The target is a ferrous iron transporter FeoA-like domain-containing protein from Chromatiaceae.

Target sequence: MDQRVSTSLTLAQLPVGACAVVTRIVGGHELHRKLRGLGIRLGTELRVEHRRGSGLVVSAGNTRIALGGGIVEKLTVSRLDQPS

Starting nanobody binder, numbered sequentially along the chain: QVQLVESGGGVVQPGRSLRLSCAASGSISSLVAMGWYRQAPGKQRELVASILTGFGITNYADSVKGRFTISRDNSKNTMYLQMNSLKPEDTAVYYCYAKGLVKVPSDVLALYDYWGQGTQVTVSS

This is the structural model for those sequences.
């Protein structure tokens, strides 16, 4: 049985409709604090709802969250809607 | 550490039904997706159906849409594949699979794939 490391992508690289889980947040304390206030942390599952400029609108549970382009590049995710 | 055990495979005539079960044990709270793959002799393993544990979104291969239904019993950590209107082309080994979150050093998570041993389904007249 083969075991593979999950493909590592930024949130910015996901197509609309993709589901993924946050595996790493690349940034300082202020970014981490901001994301936690929005309900986003390691292990948060996100669905990409649509693009907005250089950013995205995502769902986390029942909450929709608008994320700017600078932020979506700093969230490392792994896709859930296909095998690793 | 998750173990997956399939059951419910067998030999049936075309047009009949089977229900496959997959029991998950171990660190099952970490699972974020589950599903079924199949592999016929001489062919690549292909996705049959999947379900995301958080969002509840299901996905099906085009060849099985309308005939197969994936479901979960959260209280038993068991996943099912109801296979109706079976065709000879459905003959394959069916594998349960799951994805789980695993902590790695430096505040990073990884996804790990788990596979069952497979159960044979044969549709033959």
């Amino acid at each position: 049985m083969d075991q593979r490391v999950s493909t590592s992508l930024t949130l910015a690289q996901l197509p609309v409709g993709a589901c993924a889980v946050v595996t790493r947040i690349v940034g300082g304390h202020e970014l981490h604090r901001k994301l936690r206030g929005l309900g986003i942390r390691l292990g948060t599952e996100l669905r990409v709802e649509h693009r907005r400029g250089s950013g995205l609108v995502v769902s986390a549970g029942n909450t929709r969250i608008a994320l700017g382009g600078g932020i979506v590049e700093k969230l490392t995710v792994s896709r859930l809607d296909q095998p690793s | 550490q998750v173990q997956l055990v399939e059951s419910g495979g067998g030999v049936v005539q075309p047009g009949r039904s089977l229900r496959l079960s997959c029991a998950a044990s171990g660190s099952i709270s970490s699972l974020v997706a589950m599903g079924w793959y199949r592999q016929a002799p001489g062919k690549q393993r292909e996705l049959v159906a999947s379900i995301l544990t958080g969002f509840g979104i299901t996905n099906y291969a085009d060849s099985v849409k309308g005939r197969f239904t994936i479901s979960r019993d959260n209280s038993k950590n068991t996943m099912y594949l109801q296979m109706n209107s079976l065709k000879p082309e459905d003959t394959a080994v069916y594998y349960c699979y799951a994805k789980g979150l695993v902590k790695v050093p430096s505040d990073v998570l990884a996804l790990y794939d788990y596979w069952g041993q497979g159960t044979q389904v044969t549709v033959s007249s």

All structures and binding outcomes here come from computation rather than experiment.

## Variant 1

With L52F+L109Y+L111F on the binder, predicted affinity falls far below that of the parent, here the starting design. In the parent, CDR2's L52 rests on target C19 and L80. In CDR3, L109 meets target T23 and L42, while L111 covers target V21, S78 and L80. The variant cannot be placed reliably, perhaps because at least one ring is too bulky.

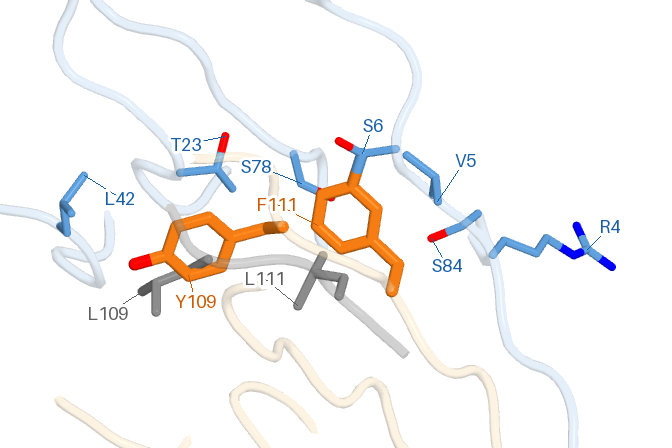
L111F and L109Y, with old side chains gray, new ones orange, and target residues including V5, T23, L42 and S78 blue. In every panel, a dashed line is a polar contact in that particular model; the text follows the consensus of the predictions, so the two can differ.

## Variant 2

Due to D113Q, the modelled interaction is reinforced. This CDR3 position trades a hydrogen bond to target S84 for a backbone pairing with target Q3. Binder A110 reaches target R4, and L111 leaves target V21 to pair with the V5 backbone. Closer alignment with the target's N-terminal strand may explain the gain. D113Q is carried forward.

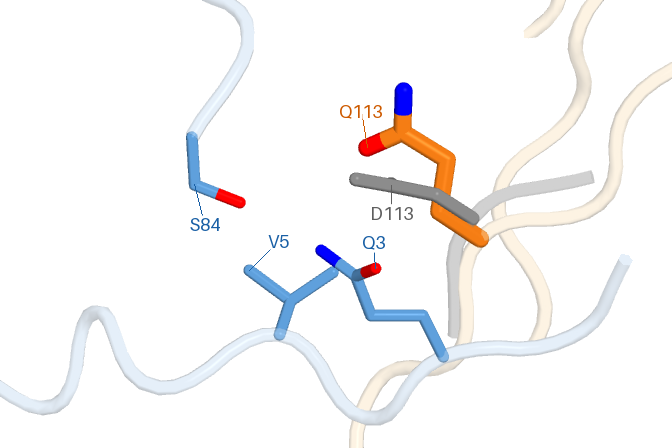
D113Q with target Q3, V5 and S84.

## Variant 3

Predicted binding after L52I+G54R+L101E is worse than the parent's. In CDR2, I52 adds target D81 and R54 settles against target E45, but CDR3's E101 only grazes the V21 that leucine covered. Binder F55 also loses target L46 and R47, and L109 loses target L42. The lost nonpolar contacts may outweigh the additions.

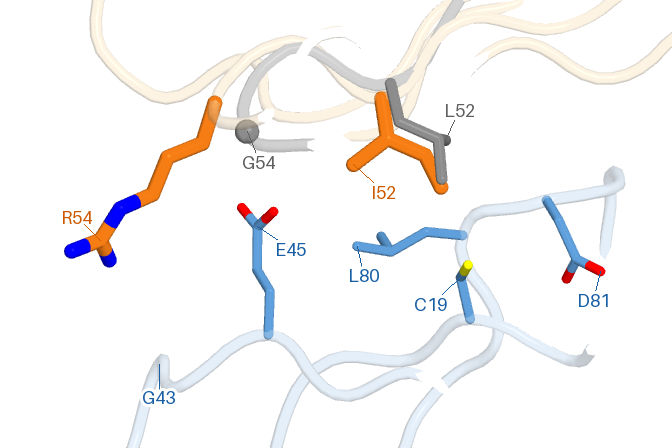
L52I and G54R with target C19, E45, L80 and D81.

## Variant 4

Per the model, L109Q+L111I+Y114W probably impairs recognition of the target severely. Q109 retains the backbone hydrogen bond to target T23 but gives up leucine's packing against T23 and L42. I111 exchanges target L80 for V21, while W114 stays on target D2. Either leucine replacement could be responsible.

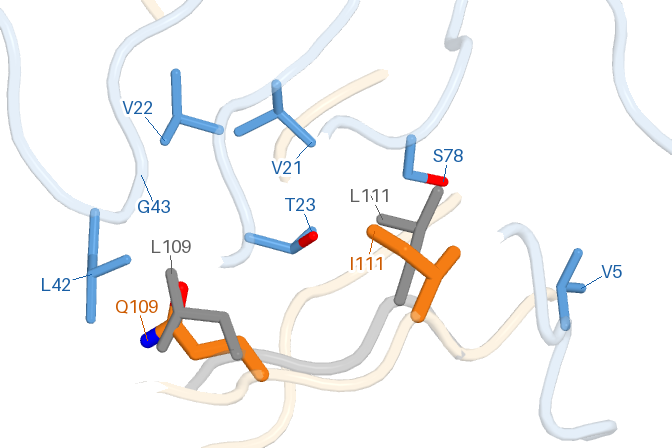
L111I and L109Q with target V5, V21, T23, L42 and S78.

## Variant 5

With V108R included, the binder is expected to outbind the parent. Both side chains at this CDR3 position lie against target R24, and binder L111 loses its packing on target V5. These contacts do not explain the gain, especially with arginine now beside arginine. V108R joins the parent.

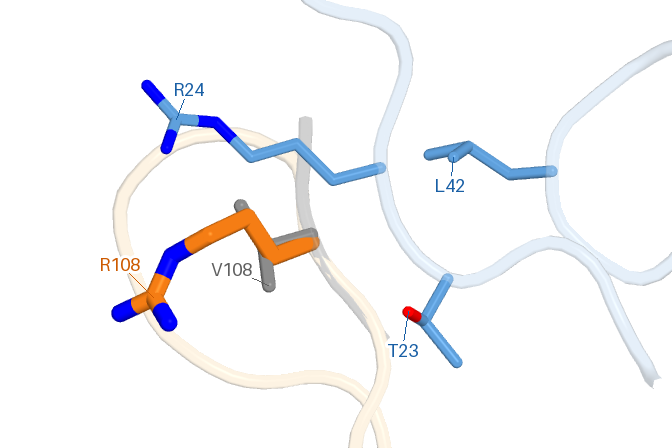
V108R with target T23, R24 and L42.

## Variant 6

My read on L109E: probably a large loss in predicted affinity. Glutamate preserves the backbone bond to target T23 and still touches L42, but no longer nestles against T23. The site appears to need a nonpolar side chain as well as the bond, and partly burying a carboxylate is generally costly.

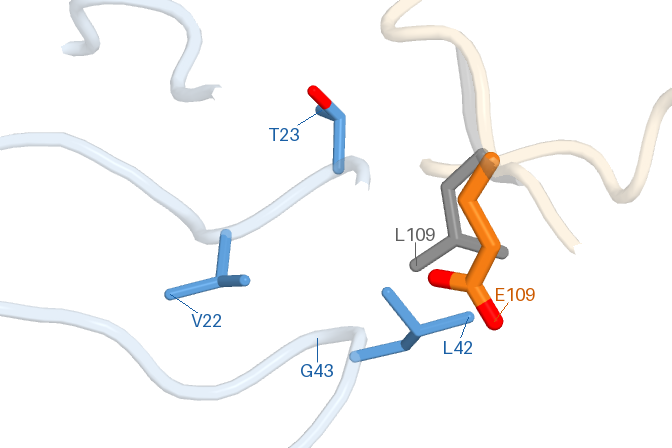
L109E with target V22, T23, L42 and G43.

## Variant 7

Computed binding after D107Y is on par with the parent's. Aspartate and tyrosine both merely brush target L42, so this CDR3 side chain probably contributes little. The parent keeps D107.

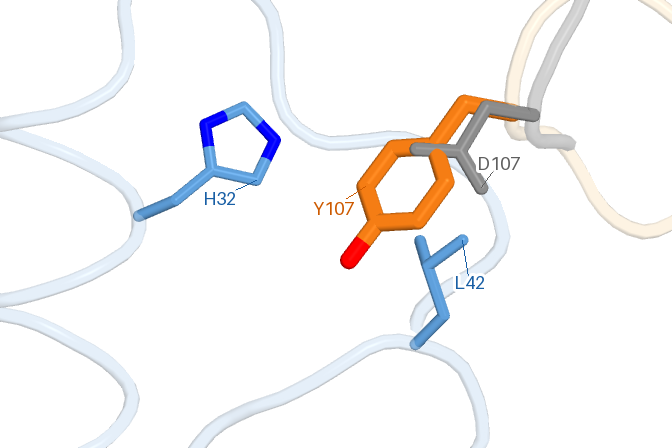
D107Y with target H32 and L42.

## Variant 8

Per the model, L109P probably damages target recognition badly. No dependable bound arrangement emerges. Proline lacks an amide hydrogen and constrains the backbone, so it may disrupt the pairing with target T23 while also removing leucine's fit against T23 and L42.

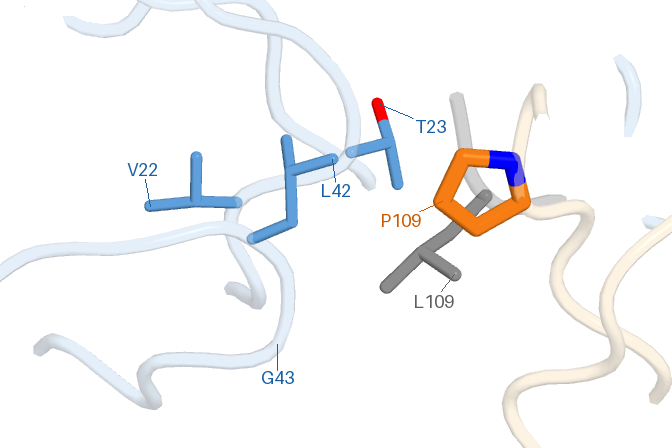
L109P with target V22, T23, L42 and G43.

## Variant 9

As long as it carries L109F+A110Y+L111A, the binder is predicted to underperform the parent. F109 keeps leucine's contacts and adds target G43, and Y110 gains target R4. A111 retains its backbone bond to target V5 but no longer reaches S78 or L80. That loss is a plausible cause, though binder F55 also leaves target L46 and R47.

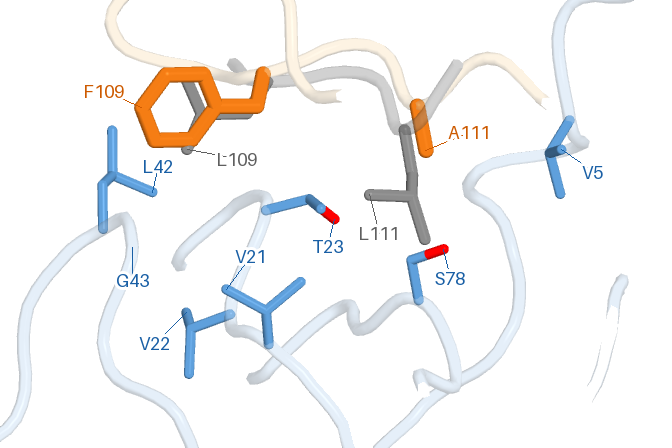
L111A and L109F with target V5, T23, L42, G43 and S78.

## Variant 10

My read on V32D: probably no real difference in computed affinity. This CDR1 residue stays on target L80, but its packing against target E45 gives way to a close approach of like charges. A new backbone bond between binder W115 and target D2 may compensate. The parent keeps V32.

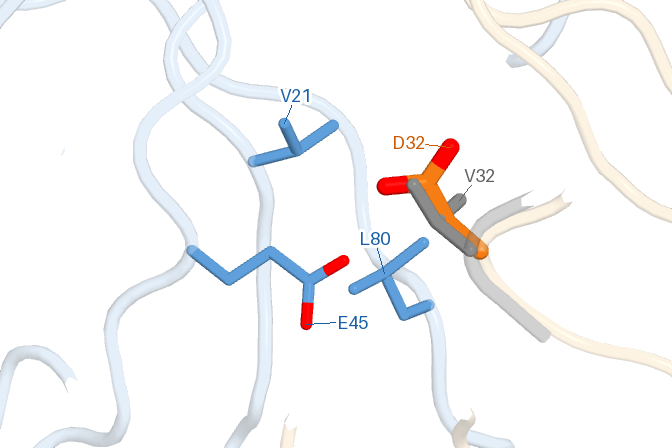
V32D with target V21, E45 and L80.

## Variant 11

With F55L+N59Y+L111N on the binder, predicted affinity drops sharply relative to the parent. CDR2's F55 spans target E45, L46, R47 and S59, whereas L55 keeps only E45. Binder position 59 has no lasting contact either way. N111 holds on to target V5 but abandons S78 and L80, again suggesting that this patch suits leucine.

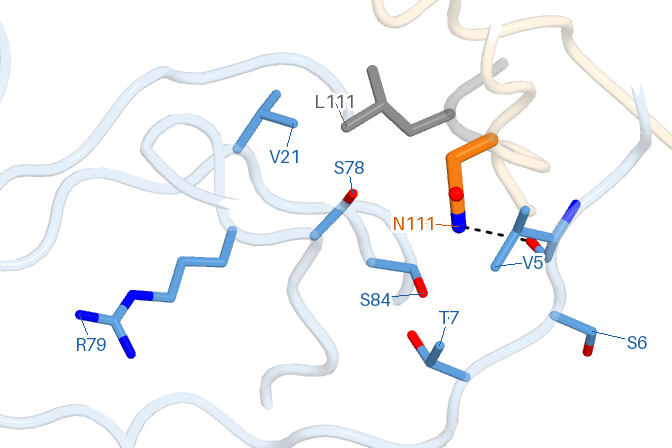
L111N with target V5, S6, V21 and S78.

## Variant 12

Due to L111F+Y112I+Y114R, the modelled interaction is greatly undermined. F111 covers target V21, S78 and L80 but loses the backbone bond to V5. I112 gives up tyrosine's packing on target Q3 and R4, and R114 loses an already faint contact with target M1 and D2. Together, the substitutions seem to loosen CDR3 from the N-terminal strand.

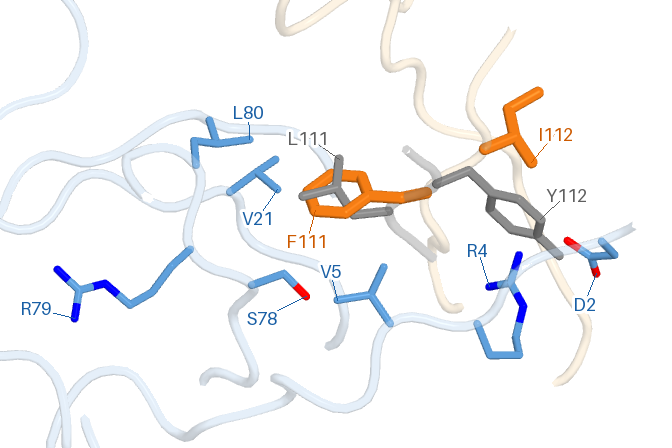
L111F and Y112I with target R4, V5, V21, S78 and L80.

## Variant 13

Predicted binding after L109N is far worse than the parent's. Asparagine keeps both the backbone bond and the packing with target T23 but loses L42, and binder R108 now has its charge near target R24. Since asparagine resembles leucine in shape, its polarity is a likely cause.

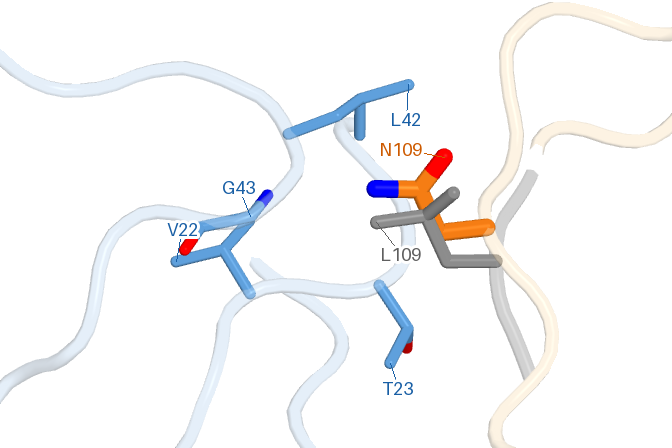
L109N with target V22, T23, L42 and G43.

## Variant 14

Per the model, V32A+I57R+Q113T probably enhances recognition of the target. Q113, by now resting on target V5, gives way to a threonine that hydrogen-bonds to the backbones of target R4 and P83. A32 largely withdraws from target E45 and L80. In CDR2, R57 lies along target R47 despite their like charges, where isoleucine only skimmed it. The new bonds may drive the gain, but no substitution is isolated. All three are carried forward.

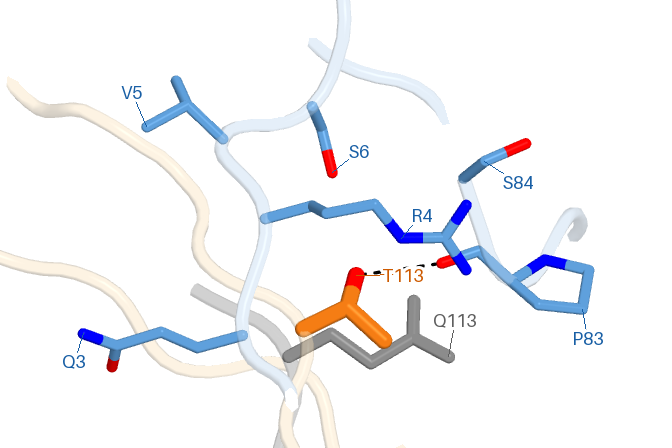
Q113T with target R4, V5 and P83.

## Variant 15

With G54L+R57I+Y112L included, the binder is expected to underperform the parent. L54 replaces glycine's backbone hydrogen bond to target E45 with simple packing, and I57 lets go of target R47. L112 touches target V5 as tyrosine does. Binder L52 also loses target E45, so the contacts point tentatively to CDR2.

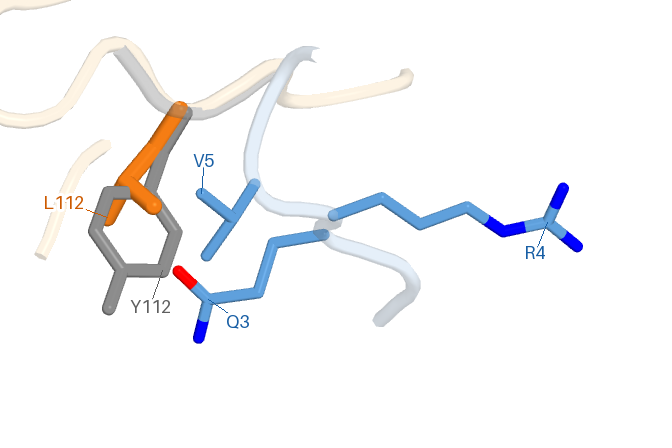
Y112L with target Q3, R4 and V5.

## Variant 16

My read on K103R: probably no real change in predicted affinity. The substitution preserves the charge at a CDR3 position where neither residue engages the target consistently. The parent keeps K103.

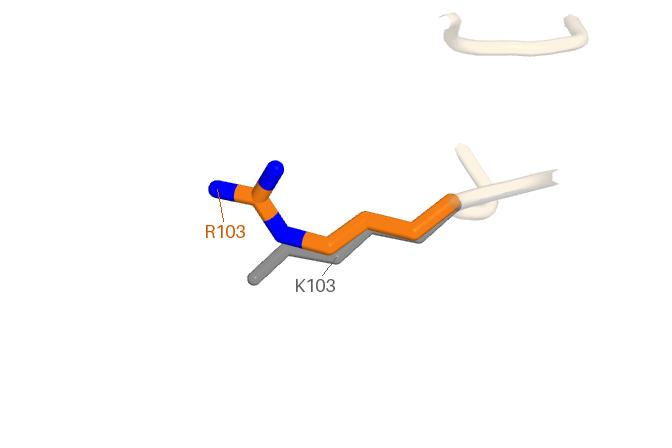
K103R, with no target residue near enough to draw.

## Variant 17

With F55S+P105S+D107T on the binder, predicted affinity increases relative to the parent. F55, now lying on target E45, A60 and G61, becomes a serine that hydrogen-bonds to E45 through both backbone and side chain. In CDR3, position 105 stays off the interface and T107 remains peripheral. The E45 bonds are the likeliest explanation, though F55S is never tried alone. All three substitutions are kept.

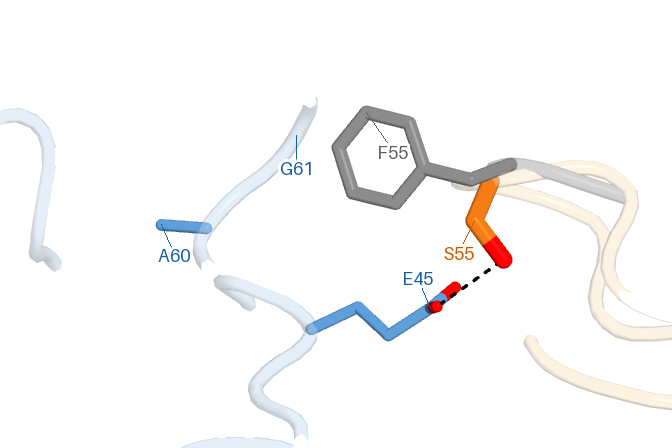
F55S with target E45, A60 and G61.

## Variant 18

Due to L52M+G54F+Y114R, the computed interaction is weakened. M52 keeps leucine's contacts and adds target D81, and R114 adds a hydrogen bond to target Q3. F54, however, forfeits glycine's backbone bond to target E45 and hardly reaches that residue, which may outweigh the gains.

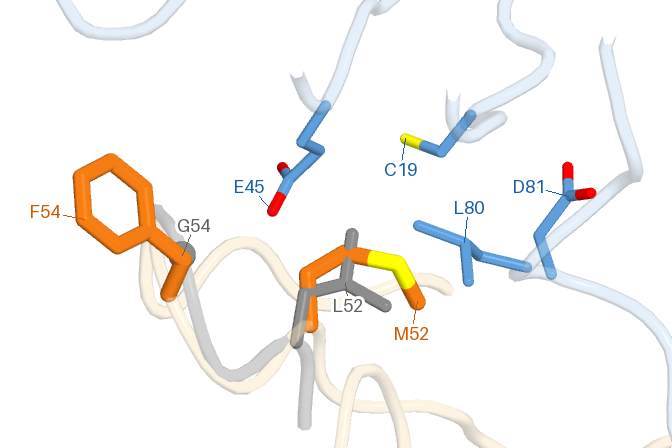
L52M and G54F with target C19, E45, L80 and D81.

## Final design

The best design is variant 17, predicted to bind far better than the start. It carries V32A+F55S+I57R+P105S+D107T+V108R+D113T, and its interface is modelled with confidence.

Final sequence: QVQLVESGGGVVQPGRSLRLSCAASGSISSLAAMGWYRQAPGKQRELVASILTGSGRTNYADSVKGRFTISRDNSKNTMYLQMNSLKPEDTAVYYCYAKGLVKVSSTRLALYTYWGQGTQVTVSS

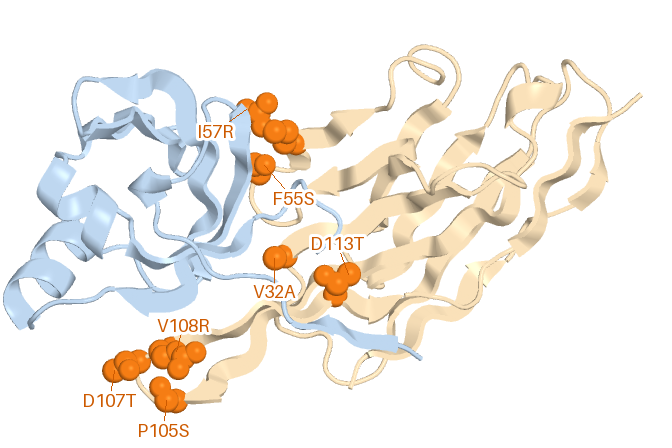
The whole final complex, with the target pale blue, the binder pale orange and side chains that differ from the start as orange spheres.

## What the target wants

The predictions favor a CDR3 that combines backbone pairing with aliphatic packing. The clearest case is binder L109, on target T23 and L42, where glutamate, asparagine and proline each cause a large predicted loss alone. Binder L111 ends up paired with target S6 and covering V21, S78 and L80. Every variant replacing it fares worse, though all carry other substitutions.

Along the target's N-terminal strand, the predictions favor a neutral polar residue over aspartate at binder position 113, and the best design keeps the flanking Y112 and Y114. Arginine is preferred to valine at 108 for unclear reasons. Binder Y37 and K99, never varied, hold the target's C-terminal tail.

In CDR2, the favored arrangement puts L52 on target C19, E45 and L80, the small G54 and S55 in hydrogen bonds with target E45, and R57 along target R47, although this evidence comes from combined substitutions. Binder positions 32, 103 and 107 tolerate the changes tried. The predictions argue most firmly against polar residues or proline at 109, and more tentatively against aromatic rings there, replacing L111, or adding bulk at 54.